Side-chain swaps in a nanobody against a bacterial DUF3368 protein

The surface in question is a largely hydrophobic helical patch, edged by loop residues, on a bacterial DUF3368 domain-containing protein. The sequence used may be only one domain of that protein.

Target: MIVVSDTSPICYLLLIGEIELLPQLYGQVLIPRIVQQELSNARSPVSVQNWSNCLPEWLVVQTLEIPSNNEI

Starting nanobody: EVQLVESGGGLVQAGGSLRLSCAASGRTDENTVTGWFRQAPGKERTFVARINYRGDSTYYADSVKGRFTISRDNAKNTVYLQMNSLKPEDTAIYYCAAAVYDEYGPLLAYWGQGTQVTVSS

On the target, the helices supply S8, P9, Y12, L13, I16, E18 and the stretch from L21 to Y26, while G27 and N69 to I72 lie in loops. Numbering runs sequentially along each chain and follows no antibody scheme. All structures and binding outcomes here are computed predictions, and nothing is measured in an assay.

Every swap is in the binder, and each mutant is built on and compared with the template, the best design so far. The first template is the starting nanobody, which has no dependable predicted placement on the target.

What Y101H+Y104H does to predicted binding is leave it about as is. Both CDR3 tyrosines become histidines, smaller and more polar rings. The binder has no settled position before or after, so there are no contacts to compare, and the template stays.

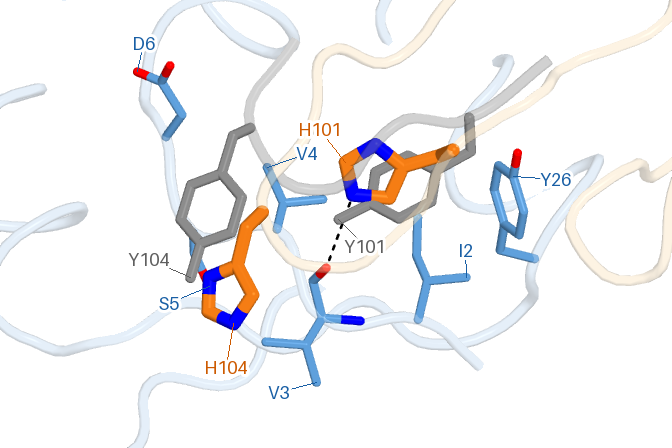
Y101H+Y104H near target I2 to D6 and Y26, with old side chains gray, new ones orange and target residues blue. In every panel, a dashed line is a polar contact in that particular model; the discussion ignores those that don't recur across predictions.

Modelled engagement of the target by the A99L+A109P mutant intensifies greatly. With these two CDR3 alanines replaced, the binder takes up a defined position. L99 nestles among target L13, L21, L22, L25 and Y26, and P109 rests against L13, I16 and E18. Leucine probably fills a greasy hollow that a methyl group cannot, while proline offers a nonpolar ring and may stiffen the loop. The swaps arrive together, so neither takes the credit alone. This mutant becomes the template.

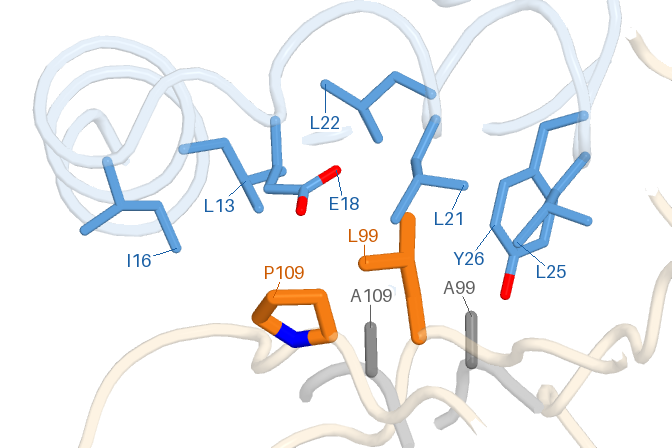
A99L+A109P with target L13, I16, E18, L21, L22, L25 and Y26.

Introducing T32V+P106Y into the binder leaves its predicted affinity essentially unchanged. In CDR1, T32 only grazes target Y26, and valine makes no lasting contact. In CDR3, tyrosine at 106 lies against target S8 and Y12 just as proline does, while binder Y101 loses touch with target I72. The larger ring finds no new partner, and neither swap is kept.

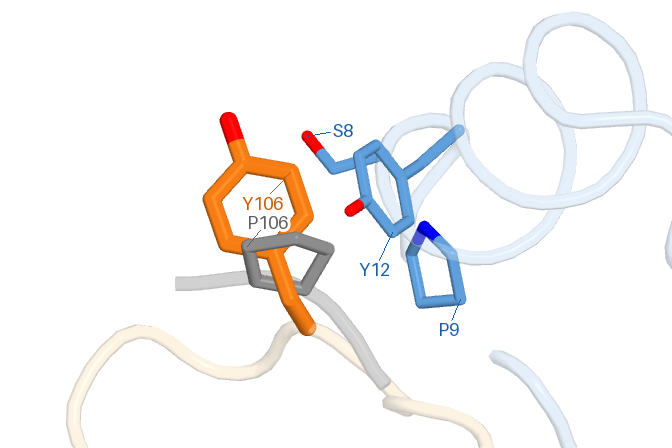
P106Y beside target S8, P9 and Y12.

When it comes to T32V+L99F, predicted binding gets far worse. The binder no longer settles on the target, and the contacts of L99 with the leucine cluster and Y26 go with it. Since T32V is tolerated in the previous mutant, suspicion falls on L99F, though it is not tested alone. A broad, rigid ring may not fit a hollow that suits branched leucine. The template stands.

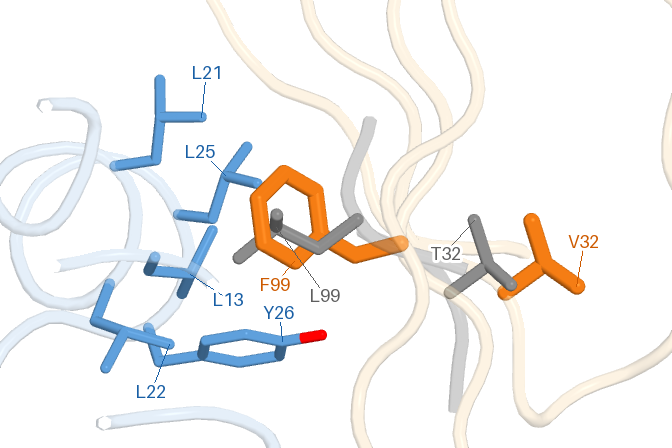
T32V+L99F with target L13, L21, L22, L25 and Y26.

The V33T swap is roughly neutral for predicted affinity. This CDR1 position leans on target L25 and Y26, and threonine, nearly the same shape as valine, keeps both contacts. A backbone hydrogen bond to Y26 appears, while binder Y101 comes away from target I72. Shape seems to matter more here than a strictly nonpolar side chain. The template keeps its valine.

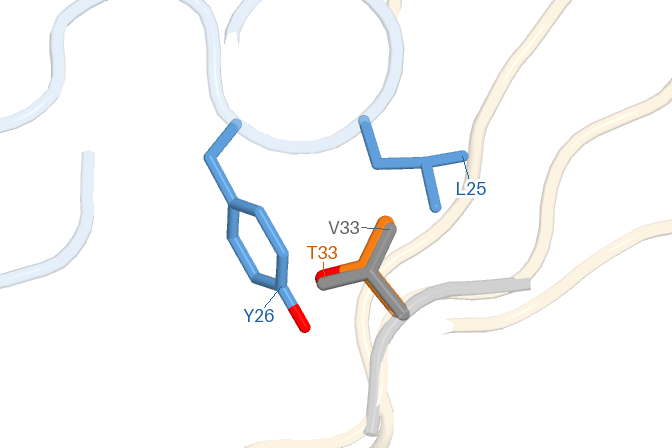
V33T against target L25 and Y26.

What happens to predicted binding with V33W is that it goes down. Tryptophan still reaches target L25 and Y26, but binder R50 loses its hydrogen bond to the backbone of L25. The bulky indole plausibly nudges this part of the interface out of register, which the valine-sized threonine would have little reason to do. The swap is dropped.

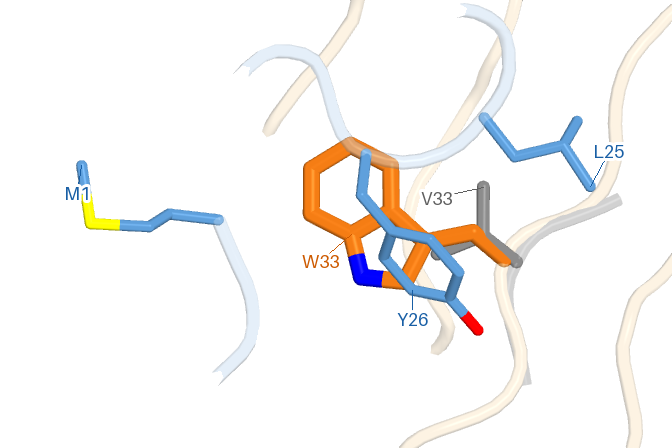
V33W with target M1, L25 and Y26.

What Y101H+G105Y does to modelled binding is strengthen it. In CDR3, histidine at 101 touches target I72 as tyrosine does, and position 105 has no persistent target contact as either glycine or tyrosine. The contacts therefore do not explain the gain. Replacing a flexible glycine might change the shapes the loop prefers, but neither swap is isolated. Both go into the new template.

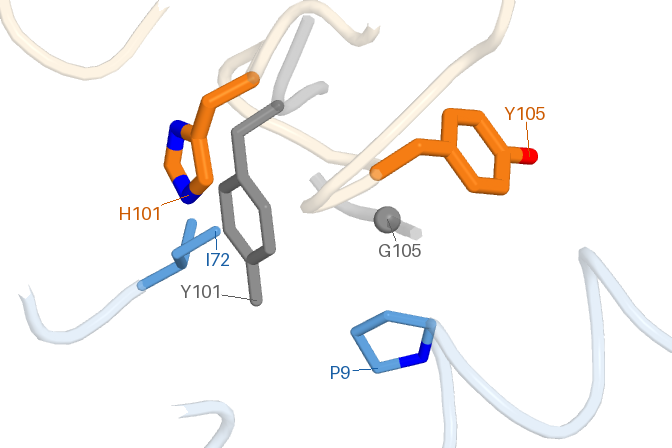
Y101H+G105Y with target P9 and I72.

Predicted engagement of the target by the R50Y mutant wanes sharply. In the template, this CDR2 arginine donates a hydrogen bond to the backbone of target Q24 and lies along L25. With tyrosine, the binder has no reliable placement. Arginine's long, flexible arm suits backbone carbonyls near the end of a helix, and a stiff phenol probably cannot present its hydroxyl in the same way. R50 stays.

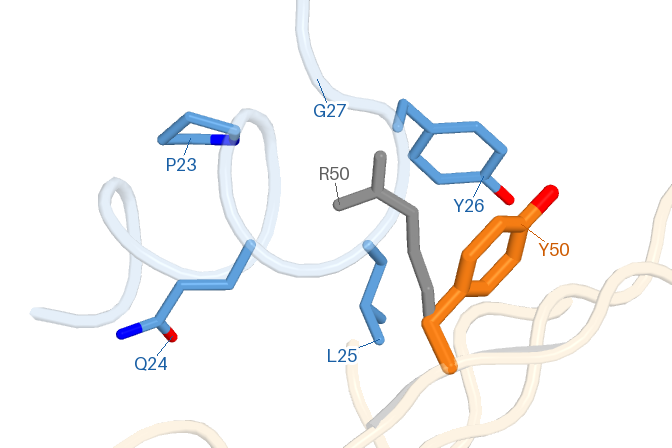
R50Y, laid onto the earlier design's pose, beside target P23 to G27.

Introducing A97F into the binder greatly decreases its predicted affinity. A97, at the base of CDR3, only brushes target L21 and L25, and with phenylalanine there the model cannot place the binder with any assurance. A light contact need not mean spare room. The ring likely collides with the target or with neighbouring binder residues, and the template keeps alanine.

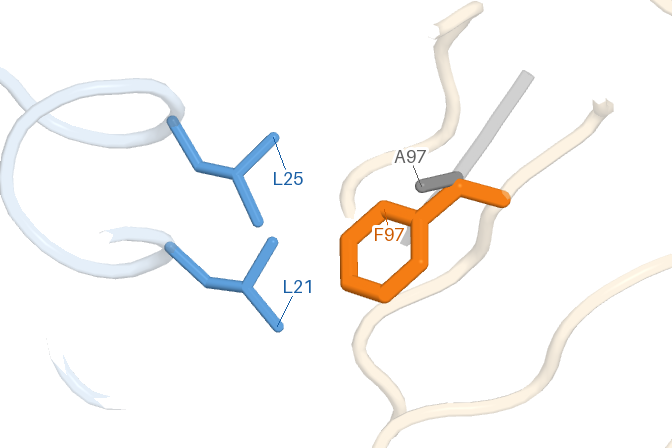
A97F near target L21 and L25.

With R50F, predicted binding gets much worse. Phenylalanine could in principle cover target L25, but its side chain has no donor for the Q24 backbone, and the complex again becomes ill defined. Hydrophobic bulk appears to be no substitute for what arginine provides. The template is unchanged.

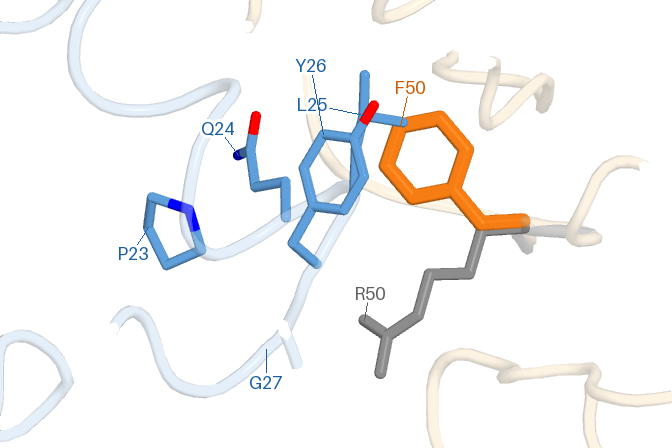
R50F, laid onto the earlier design's pose, beside target P23 to G27.

The G35R+L107M pair reduces predicted affinity by a wide margin. In the template, G35 at the end of CDR1 just skims target L25, and L107 in CDR3 sits against P9 and I72. The mutant has no stable predicted docking. Methionine is a fairly mild replacement for leucine, whereas arginine puts a long, charged chain next to a nonpolar surface. G35R is thus the likelier cause, but the two are not separated, and neither is kept.

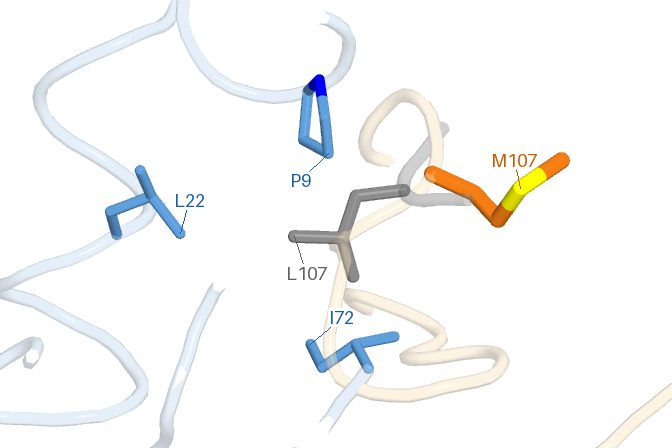
L107M, laid onto the earlier design's pose, with target P9, L22 and I72.

What happens to modelled binding with R50T is that it goes down steeply. Threonine is polar but probably too short to reach the backbone of target Q24 or to cover L25, and the binder's position is again uncertain. With a small residue faring as poorly as the two aromatics, crowding alone is an unlikely explanation. Arginine's combination of reach and hydrogen bonding fits all three results, and it remains in the template.

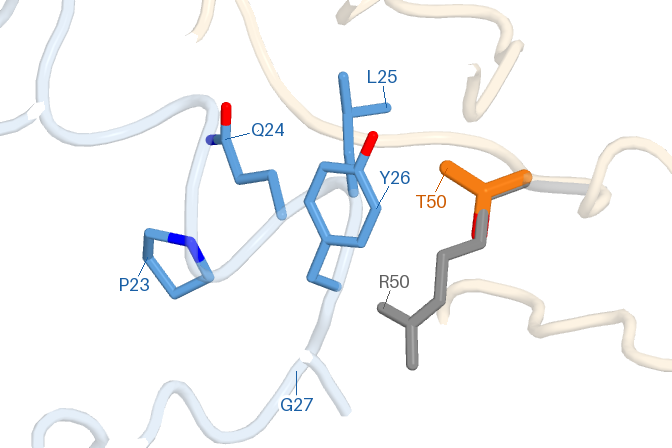
R50T, laid onto the earlier design's pose, beside target P23 to G27.

What G35R+A97P does to predicted binding is weaken it severely. The template's G35 and A97 both lie lightly against target L25, with A97 also near L21, and the mutant finds no clear seat on the target. Arginine may crowd this spot, and proline may disturb the strand leading into CDR3 by removing a backbone NH. Both mutants containing G35R fare badly, but each carries a second swap, so the blame stays uncertain. The template holds.

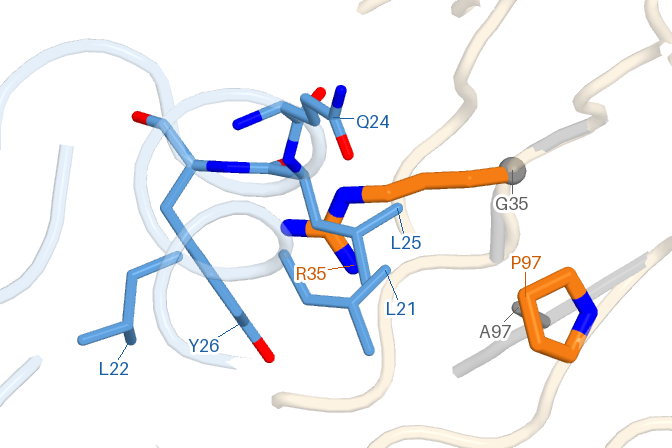
G35R+A97P, laid onto the earlier design's pose, with target L21, L22, Q24, L25 and Y26.

Computed engagement of the target by the L108F mutant persists about unchanged. This CDR3 position rests on target Y12 with either side chain, and in the mutant binder Y105 also meets Y12. The site apparently accepts an aliphatic or an aromatic partner, and the added contact brings no clear benefit. Leucine is retained.

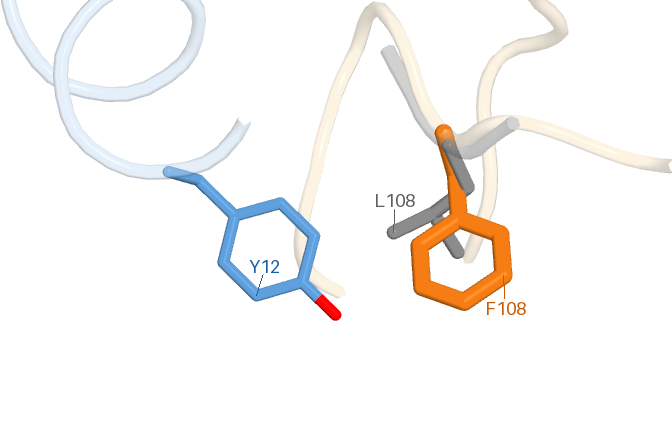
L108F against target Y12.

Introducing P106G into the binder increases its predicted affinity. In the current template, P106 sits against target P9, which glycine hardly reaches. Meanwhile the neighbouring binder residue Y105 comes to lie on target Y12. Glycine may free the CDR3 backbone to seat that tyrosine, although the same contact appears with L108F without a gain, so it cannot be the whole explanation. Together with the earlier tolerance of tyrosine at 106, this suggests the proline ring is dispensable. This mutant becomes the template.

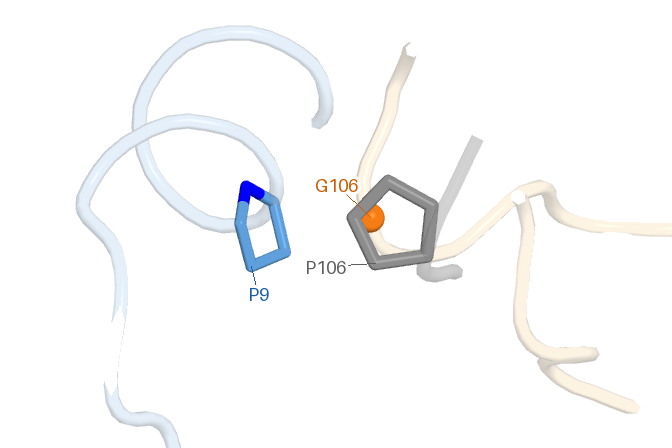
P106G beside target P9.

When it comes to L99A+P109A, predicted binding gets far worse. This pair restores the starting alanines in CDR3. A99 keeps target Y26 but loses L13, L21, L22 and L25, and A109 only flanks Y12, L13 and L21 loosely, giving up I16. The effect spreads: binder N31 and V33 lose their backbone hydrogen bonds to Y26, W111 loses its bond to E18, and L107 picks up a contact with Y26. The L99 and P109 pair seems to hold the wider interface in register, and the later swaps do not make up for its absence. The template stays.

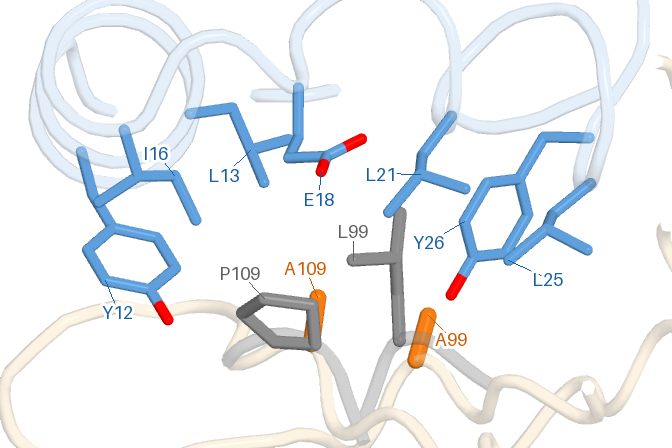
L99A+P109A with target Y12, L13, I16, E18, L21, L25 and Y26.

The best design overall is the P106G mutant, which carries A99L+Y101H+G105Y+P106G+A109P relative to the start. It is predicted to bind far better than the starting nanobody, with a confidently modelled interface.

Final nanobody: EVQLVESGGGLVQAGGSLRLSCAASGRTDENTVTGWFRQAPGKERTFVARINYRGDSTYYADSVKGRFTISRDNAKNTVYLQMNSLKPEDTAIYYCAALVHDEYYGLLPYWGQGTQVTVSS

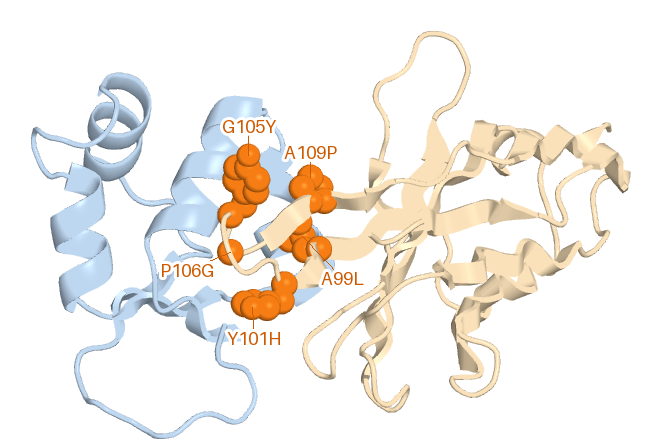
The whole final complex, with the target pale blue, the binder pale orange and side chains that differ from the start as orange spheres.

The predictions favor a binder that fills the target's leucine-rich patch with closely fitting nonpolar side chains. The core is leucine at binder position 99, among target L13, L21, L22, L25 and Y26, together with proline at 109 on L13 and I16. Binder L107 covers target P9 and I72, while Y105 and a leucine or phenylalanine at 108 cover Y12. Glycine is preferred to proline at 106, and H101 comes with Y105 as a pair whose separate effects are unknown.

Around that core, the predictions favor arginine at binder position 50, bonding to the backbone of target Q24 and L25, and a compact valine or threonine at 33. Binder N31 and V33 make backbone hydrogen bonds to target Y26, and N31 also touches N70. The framework contributes through residues never varied here: F37 on target L21, Q24 and L25, F47 on Q24, and W111 on L21 with a hydrogen bond to E18.

The predictions disfavor shrinking 99 and 109 together, replacing R50 with an aromatic or a short polar residue, and placing large rings at 33, at 97 and probably at 99. Position 35 is safest left as glycine. On this target, a small binder residue lying close to L25 is more likely a sign of a tight fit than of space to fill.